# Minibinder mutations against a mosquito EB domain-containing protein

The target is an EB domain-containing protein from mosquitoes (Culicidae), possibly a single domain of it. Its site spans strands, loops and short helices, mixing exposed hydrophobic side chains with polar and charged ones.

Target sequence: MTSSDIQLLMIGATVTIADGLLLGDTCQHDMDCSDSVKGSYCTLEGTCECSPFYVRLNESSCLPSQLLESECSLSEQCSMRVANSSCIGGRCQCDGGFLQFRKHTCLSRK

Starting binder, a helical protein of 82 residues: GLDIFDRLFDELGGDEDDLEFLIDEIIIAYKIMRKSRRAEYYRRLMIRYIRRLIRILRKLIGKSAKYRRLYRRAKRFLRKIQ

Structure prediction before any mutation:
């Protein structure tokens, strides 16, 4: 099977096999993206991207931004909404040198 | 809608600091999203969220001057964008 044959087969067969789209794939409607990648949408440019306030983990995953104390996998999930915070031990926490105020603010000790 | 805001309403309490944060976040989100391809969609979505917040604040305006100030601030924002 040559590369051209594989691509031709993939267009005809894999389009009928694949149910969902990945980030960066062409789309026409938000549901084309969001059915397979939660927290994604179809942009004006016609490609799937993570919705505002979601963090891209990889081409198949958008992770929600989080407040302090919430579960996380990436520090960007925390720092997107709460300055001076990171994902520590699987939860958003203030960085060293900062004190937590409510779930949404990390205050400098000084 | 934006699932993130639904979760914020669920996770945050109704005290003055939490409600102020919600107002700030809605206003910030609107300012960012009005410059996007989907500006009209996000405008309608922010209207829904700010109206929900106004309903909560209306029940609280008798409790403090800060709740009243937040209520007036939320209503001003709604008038600006609807």
């Amino acid at each position: 099977m040559t590369s051209s044959d594989i691509q031709l087969l993939m267009i005809g067969a894999t389009v009928t096999i694949a149910d969902g789209l990945l980030l960066g794939d062409t789309c026409q409607h938000d549901m084309d993206c969001s059915d397979s990648v939660k927290g994604s949408y179809c942009t004006l440019e016609g490609t799937c991207e993570c919705s505002p306030f979601y963090v891209r983990l990889n081409e198949s995953s958008c992770l929600p931004s989080q407040l302090l104390e919430s579960e996380c996998s990436l520090s960007e999930q925390c720092s997107m909404r709460v300055a001076n915070s990171s994902c520590i031990g699987g939860r958003c926490q203030c960085d060293g040198g900062f004190l937590q105020f409510r779930k949404h603010t990390c205050l400098s000790r000084k | 809608g934006l699932d993130i805001f639904d979760r914020l309403f669920d996770e945050l309490g109704g005290d003055e600091d939490d409600l102020e944060f919600l107002i700030d976040e809605i206003i910030i989100a609107y300012k960012i999203m009005r410059k996007s391809r989907r500006a009209e969609y996000y405008r309608r979505l922010m209207i829904r969220y700010i109206r929900r917040l106004i309903r909560i604040l209306r029940k609280l305006i008798g409790k403090s001057a800060k709740y009243r100030r937040l209520y007036r601030r939320a209503k001003r924002f709604l008038r600006k964008i609807q």

All structures, and all verdicts on whether a mutation strengthens, weakens or maintains binding, are computed rather than measured. Mutations are always in the binder, and each mutant is built from and compared with the reference, the best design up to that point.

## Asp15 to Leu, Asp17 to Glu, Tyr42 to Phe

This mutant is inferior to the starting design by the score. Asp15, in a loop, and Asp17, on helix 2, both form salt bridges with target Arg102, while Tyr42 on helix 3 only grazes the site. Leucine cannot keep such a bridge, but the mutant has no reliable modelled placement, so the cause is uncertain.

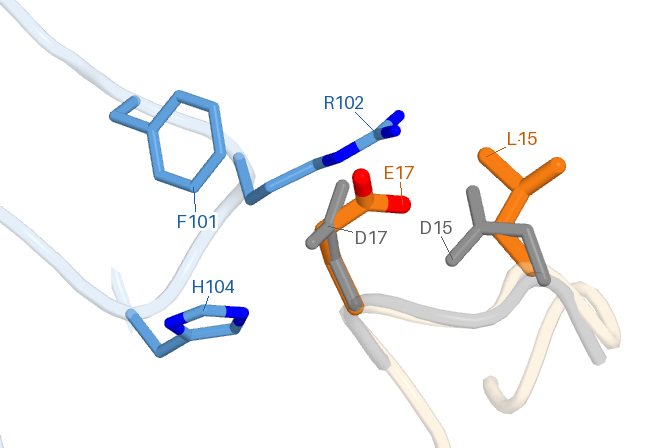
Asp15 to Leu and Asp17 to Glu, overlaid on the reference pose near target Phe101, Arg102 and His104, with old side chains gray, new ones orange and target residues blue. Only one of the repeated predictions is pictured each time, with dashes for its possible hydrogen bonds; only those that persist from model to model count as bonds in the text.

## Leu2 to Pro

Predicted binding is essentially unchanged, and the mutation is not kept. Leu2, at the start of helix 1, only brushes target Pro52 and Phe53, and proline makes no lasting contact. There seems to be little to lose here.

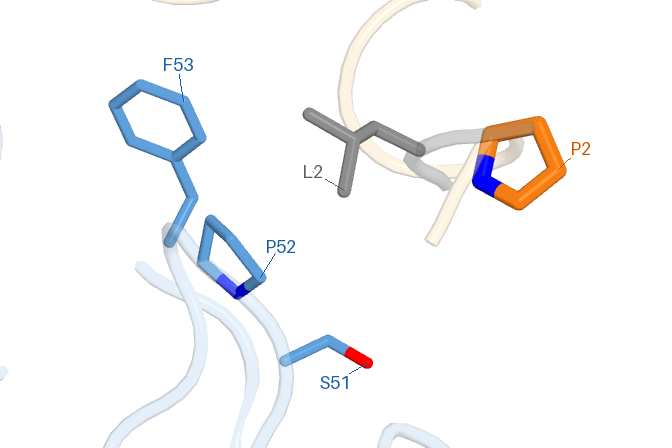
Leu2 to Pro beside target Ser51, Pro52 and Phe53.

## Leu8 to Ser

The serine mutant is expected to be a stronger binder and becomes the reference. On helix 1, Leu8 rests against target Leu67, whereas serine hydrogen-bonds to target Arg81. In this setting, the polar contact may outweigh the lost packing.

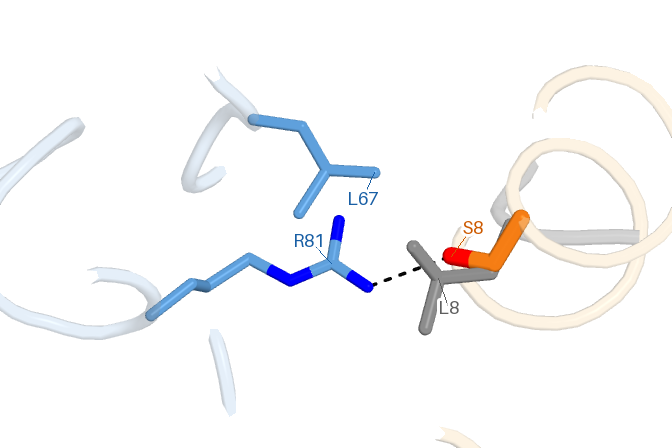
Leu8 to Ser with target Leu67 and Arg81.

## Gly1 to Asp, Ile4 to Val, Leu12 to Gln, Asp15 to Trp

By the score, this combination is far inferior. In the reference, Gly1 skims target Tyr54, Ile4 on helix 1 nestles against target Phe53, Tyr54 and Pro64, and loop residues Leu12 and Asp15 meet target Leu67 and Arg102, respectively. The mutations plausibly weaken two hydrophobic contacts and remove a salt bridge, but no dependable model of the complex shows which matters.

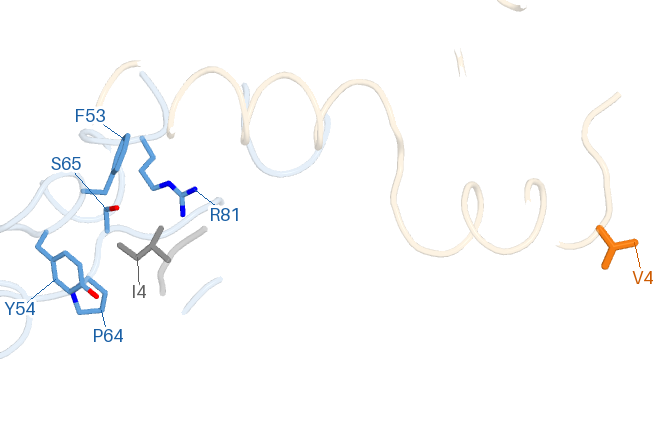
Ile4 to Val, overlaid on the reference pose near target Phe53, Tyr54 and Pro64.

## Ser8 to Leu, Asp17 to Glu, Ile28 to Arg

This mutant is superior by the score, and all three mutations carry forward. Leu8 now lies against target Leu67 and Arg81, while Glu17 preserves the packing with target Phe101 and the bridge to Arg102. On helix 2, Ile28 hardly reaches target Phe53, but arginine lies against that ring and hydrogen-bonds to the backbone of target Met80, despite the nearby positive charge of Arg81.

Elsewhere, binder Met33 gains contact with target Phe53, and binder Asp3 and Ser36 lose contacts. Since serine alone was preferred at position 8, Arg28 or Glu17 is the likelier source of the gain, though neither is tested separately.

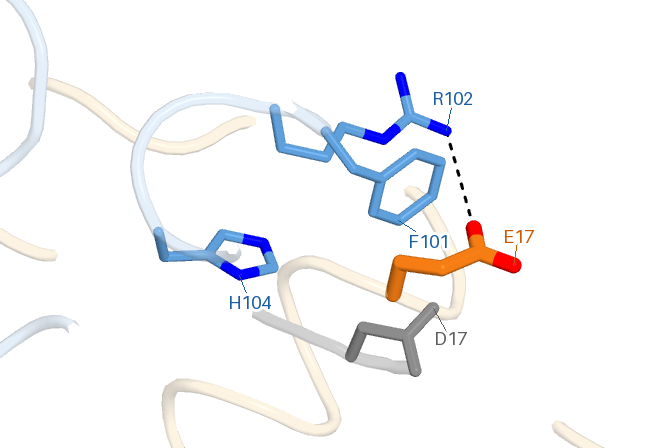
Asp17 to Glu with target Phe101, Arg102 and His104.

## Gly1 to Pro, Leu8 to Asp, Glu17 to Asp, Arg28 to Ala

A weaker binder is expected. Pro1 stays peripheral, Asp17 retains the glutamate's contacts, and Asp8 trades packing for a salt bridge with target Arg81. Ala28 loses target Phe53 and Met80, and binder Met33 also leaves that ring. The lost packing may cost more than the new bridge and a restored hydrogen bond from binder Asp3 repay.

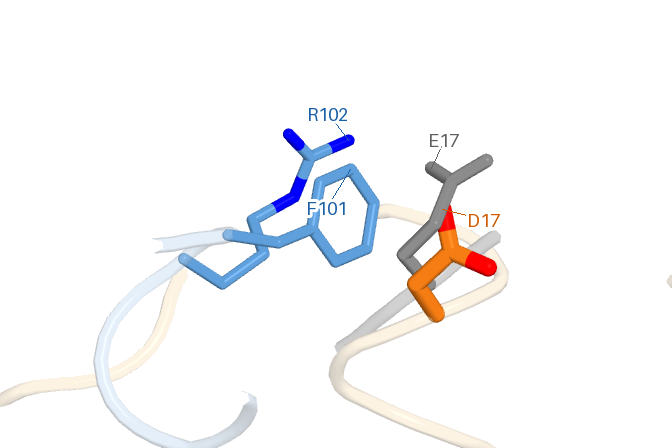
Glu17 to Asp beside target Phe101 and Arg102.

## Phe21 to His, Lys35 to Val, Arg37 to His

The score puts this mutant far below the reference. Phe21 on helix 2 spans target Leu67 and His104, but histidine keeps only His104, and binder Leu8 also loses target Leu67. Position 35 stays marginal, while His37 in the following loop holds target Cys42 but gives up Thr43 and Leu44. Uncovering target Leu67 is one plausible cause.

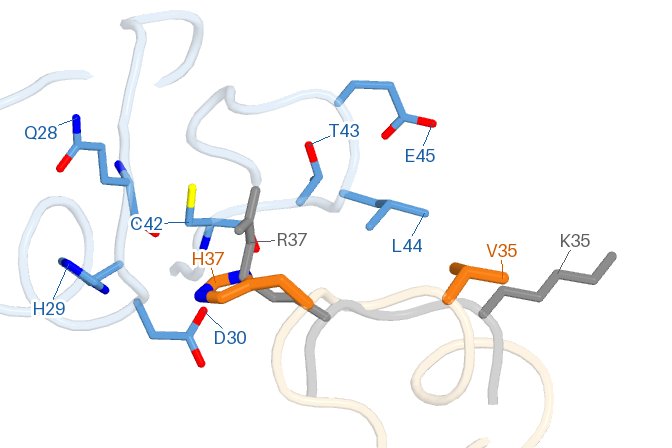
Arg37 to His and Lys35 to Val near target Cys42, Thr43 and Leu44.

## Ile4 to Lys

This single mutation is expected to give a much weaker binder. Isoleucine fits the hydrophobic patch of target Phe53, Tyr54 and Pro64, and with lysine the binder cannot be placed reliably. The likely reason is that the patch offers no compensation for taking a charged group out of water.

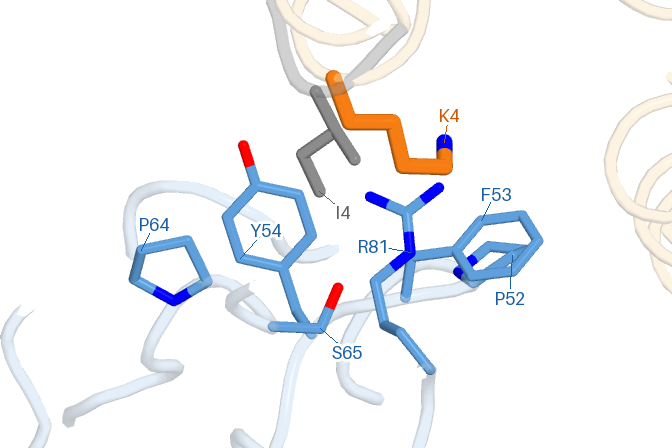
Ile4 to Lys with target Phe53, Tyr54 and Pro64.

## Phe5 to Val, Asp18 to Asn, Lys35 to Glu

The mutant is markedly inferior by the score. Its direct contacts do little to explain this: Val5 still meets target Phe53, Asn18 still hydrogen-bonds to target His104, and Glu35 remains at the fringe by target Leu44. The harm may be indirect, as binder Leu8 loses target Leu67 and binder Asp15 loses its bridge to target Arg102.

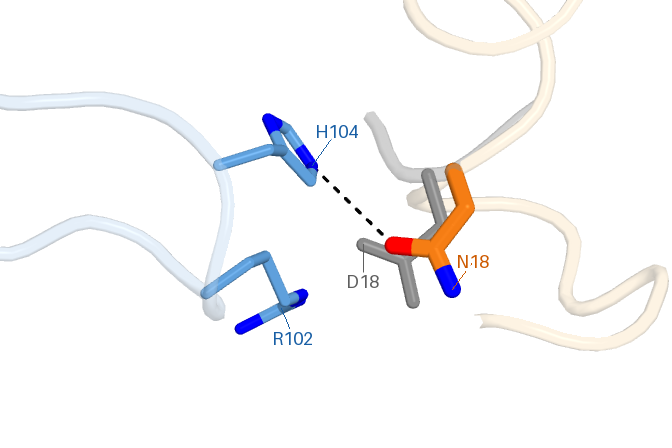
Asp18 to Asn near target Arg102 and His104.

## Phe5 to His, Glu25 to Ala, Arg28 to Pro

Much weaker binding is predicted. His5 stays against target Phe53, but Ala25 on helix 2 forfeits the salt bridge with target Arg81. Pro28 loses the bond to target Met80 and most contact with Phe53, which binder Met33 also releases. Proline may additionally distort the middle of the helix.

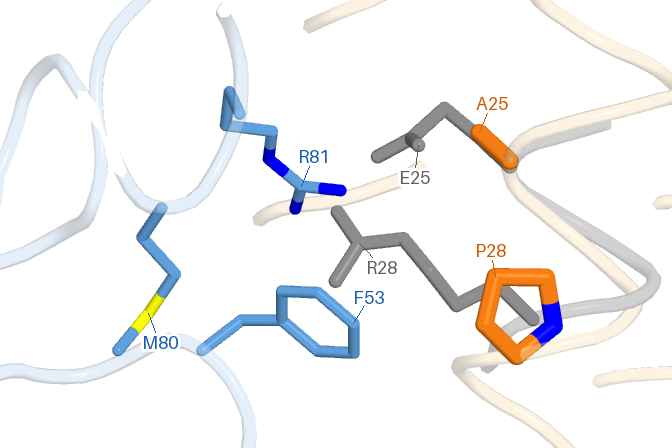
Arg28 to Pro and Glu25 to Ala with target Phe53, Met80 and Arg81.

## Phe21 to Gln, Ala29 to Tyr, Met33 to Phe

These helix 2 mutations are together far inferior by the score, and yield no trustworthy complex. In the reference, Phe21 covers target Leu67 and His104, while Ala29 and Met33 sit against target Phe53. Glutamine removes an aromatic surface, and the two new rings may crowd a closely fitted area.

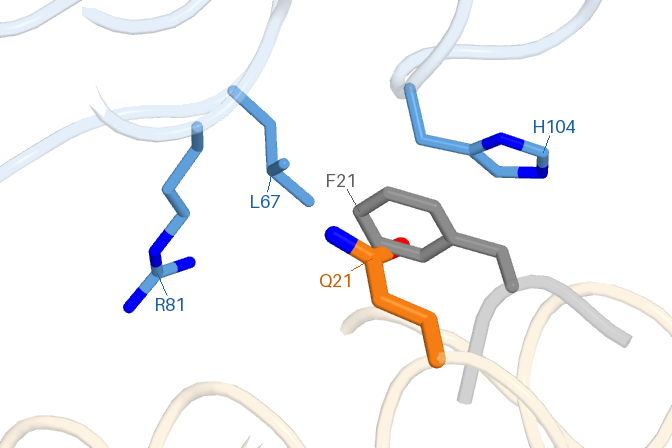
Phe21 to Gln near target Leu67, Arg81 and His104.

## Leu2 to Pro, Arg7 to Tyr, Tyr42 to Glu

Expected to be a stronger binder, this mutant becomes the reference. Arg7 on helix 1 only hydrogen-bonds to target Gln66. Tyrosine bonds to target Gln66, Ser70 and the Leu67 backbone, and lays its ring against Gln66 and Leu67. Binder Glu11 gains a bridge to target Lys103 and binder Arg38 reaches target Tyr41 and Ser51, although binder Phe5 leaves target Phe53.

Pro2 and Glu42 make no persistent contact, and Pro2 was neutral alone, so Tyr7 is the probable but unproven contributor.

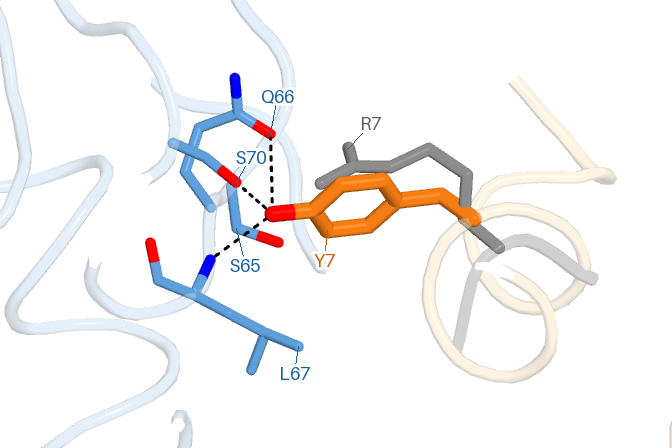
Arg7 to Tyr with target Gln66, Leu67 and Ser70.

## Glu17 to Trp, Asp18 to His, Phe21 to Glu

The result is greatly inferior by the score, with no clear binding arrangement. In the reference, this stretch of helix 2 engages target Phe101, Arg102, His104 and Leu67. Removing acids near the arginine and putting a charge beside the leucine probably mismatches both surfaces.

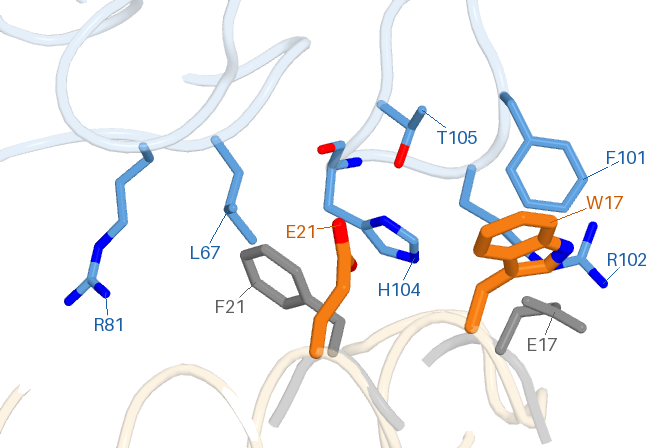
Phe21 to Glu and Glu17 to Trp, overlaid on the reference pose near target Leu67, Phe101, Arg102 and His104.

## Asp15 to Ser, Arg37 to Tyr, Arg38 to Ser, Tyr41 to Phe

By the score this mutant is superior, and all four mutations are kept. Loop residue 37 leaves target Thr43 and Leu44 to lie against target Tyr41 and Pro52 and hydrogen-bond to Ser51, a setting suited to a ring bearing a hydroxyl. Ser15 and Ser38 surrender bridges to target Arg102 and Asp30, respectively, while the binder's own Phe41 stays off the interface.

Binder Glu17 regains its bridge to target Arg102, and binder Glu25 and Ser36 add packing. Together with Tyr37, these contacts may more than offset the losses.

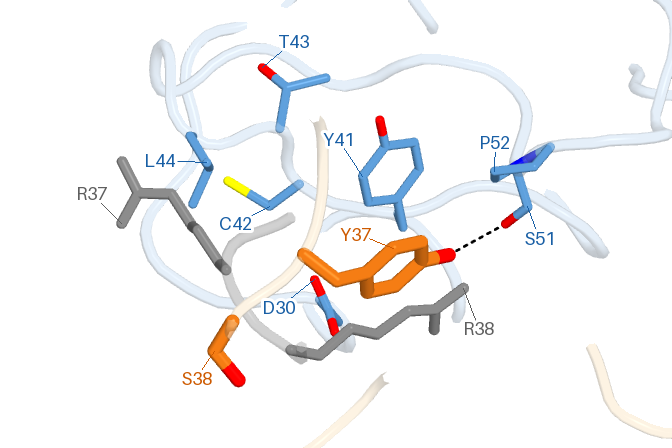
Arg37 to Tyr and Arg38 to Ser near target Asp30, Tyr41, Leu44, Ser51 and Pro52.

## Tyr7 to Arg, Ser15 to Asp, Tyr37 to Lys

This mutant is expected to be a far weaker binder. Arg7 loses the tyrosine's network and merely grazes target Pro64, while Lys37 shifts to target Cys42, Thr43 and Leu44. Binder Glu11 and Ile32 also lose contacts. Asp15 recovers its bridge to target Arg102, apparently too little to replace both tyrosines.

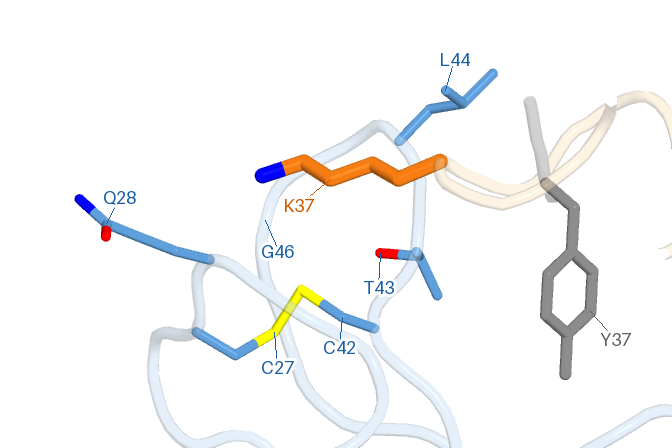
Tyr37 to Lys, with the reference overlaid on the mutant pose, near target Cys42, Thr43 and Leu44.

## Tyr7 to Arg, Arg28 to Ala, Tyr37 to Arg, Ile61 to Arg

The combination proves far inferior by the score. Arg7 keeps only a bond to target Gln66, Ala28 scarcely reaches target Phe53, and Arg37 moves to target Gln28, Cys42 and Thr43. Position 61 on helix 3 stays away from the target. Reduced packing at several places is a likely cause, though Arg61 could also affect the binder's fold.

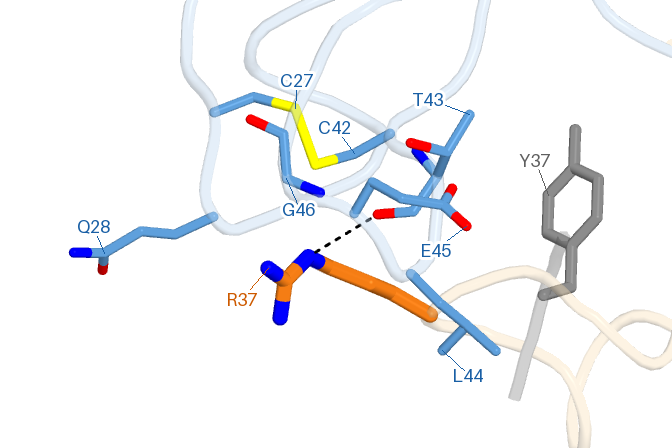
Tyr37 to Arg, with the reference overlaid on the mutant pose, near target Gln28, Cys42 and Thr43.

## Asp3 to His, Glu25 to Trp, Tyr37 to Ala

Predicted binding is much weaker, and the mutant's placement is uncertain. In the reference, Asp3 on helix 1 hydrogen-bonds to target Tyr54, Glu25 pairs with target Arg81, and Tyr37 covers target Tyr41 and Pro52. Tryptophan replaces a complementary charge with bulk and alanine removes a ring, and either could contribute.

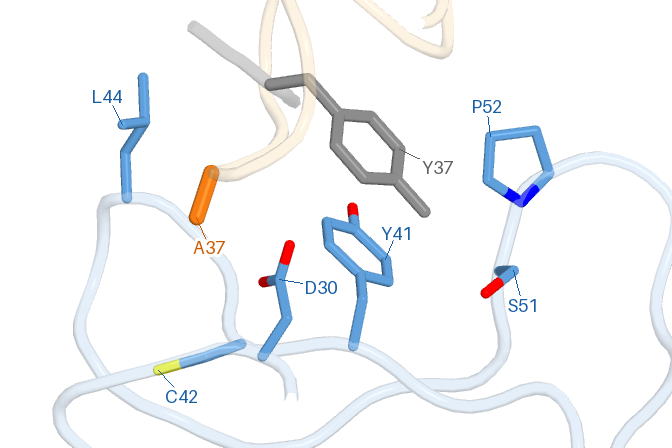
Tyr37 to Ala with target Tyr41, Ser51 and Pro52.

## Asp3 to Met, Tyr7 to Gln, Arg28 to Trp, Met33 to Trp

This mutant is far inferior by the score and gives no convincing complex. Met3 cannot reproduce the aspartate's bond to target Tyr54, and Gln7 lacks the ring that covers target Gln66 and Leu67. The tryptophans may be too large for the space by target Pro52 and Phe53, but these effects cannot be separated.

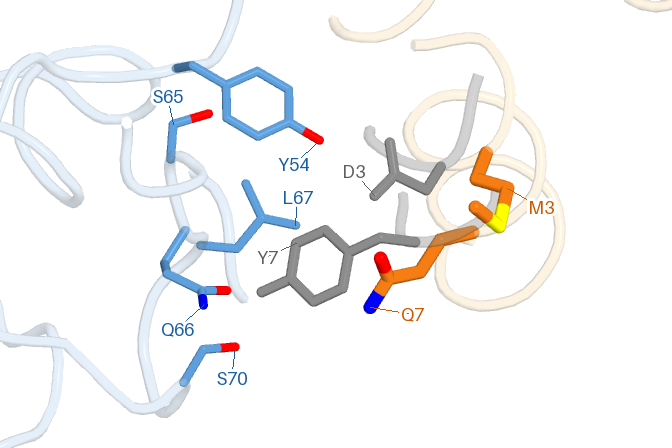
Tyr7 to Gln and Asp3 to Met near target Tyr54, Gln66, Leu67 and Ser70.

## The resulting design and what the target wants

The best design is the mutant that introduces Ser15, Tyr37, Ser38 and Phe41, and it inherits Pro2, Tyr7, Glu17, Arg28 and Glu42. It is far superior to the start by the score, with a confidently predicted interface.

Final sequence: GPDIFDYLFDELGGSEEDLEFLIDEIIRAYKIMRKSYSAEFERRLMIRYIRRLIRILRKLIGKSAKYRRLYRRAKRFLRKIQ

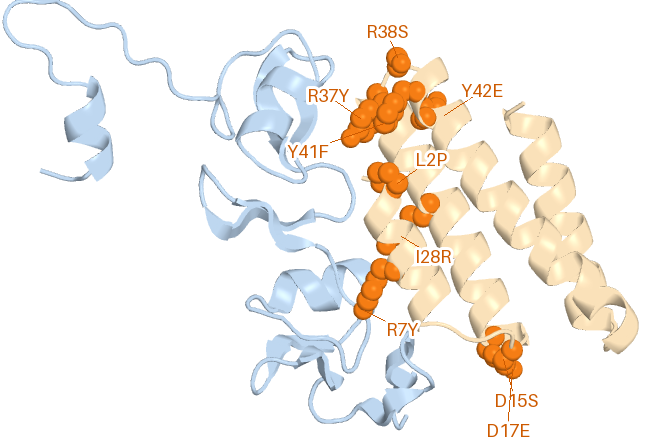
The final complex, with the target pale blue, the binder pale orange and side chains that differ from the start as orange spheres.

The predictions favor covering two hydrophobic areas. Around target Pro52, Phe53 and Tyr54, the binder uses nonpolar Ile4, small Ala29, Ile32, Met33 and the long side chain of Arg28. Around target Leu67, it uses Leu12 and aromatic Phe21, along with Leu8, where serine bonding to target Arg81 is also an option. Tyrosines at binder positions 7 and 37 combine packing with hydrogen bonds and appear favored, although both arrive with other mutations.

Acidic binder residues complement the rest of the site: Glu11, Glu17 and Glu25 pair with target Lys103, Arg102 and Arg81, respectively, and Asp18 bonds to target His104. The salt bridges from binder positions 15 and 38 seem dispensable.

The clearest thing to avoid is lysine in place of binder Ile4. Less directly, from grouped mutations, the predictions also disfavor polar replacements for Phe21, loss of Tyr7, Tyr37, Glu25 or Arg28, and proline or added aromatic bulk where helix 2 meets target Phe53.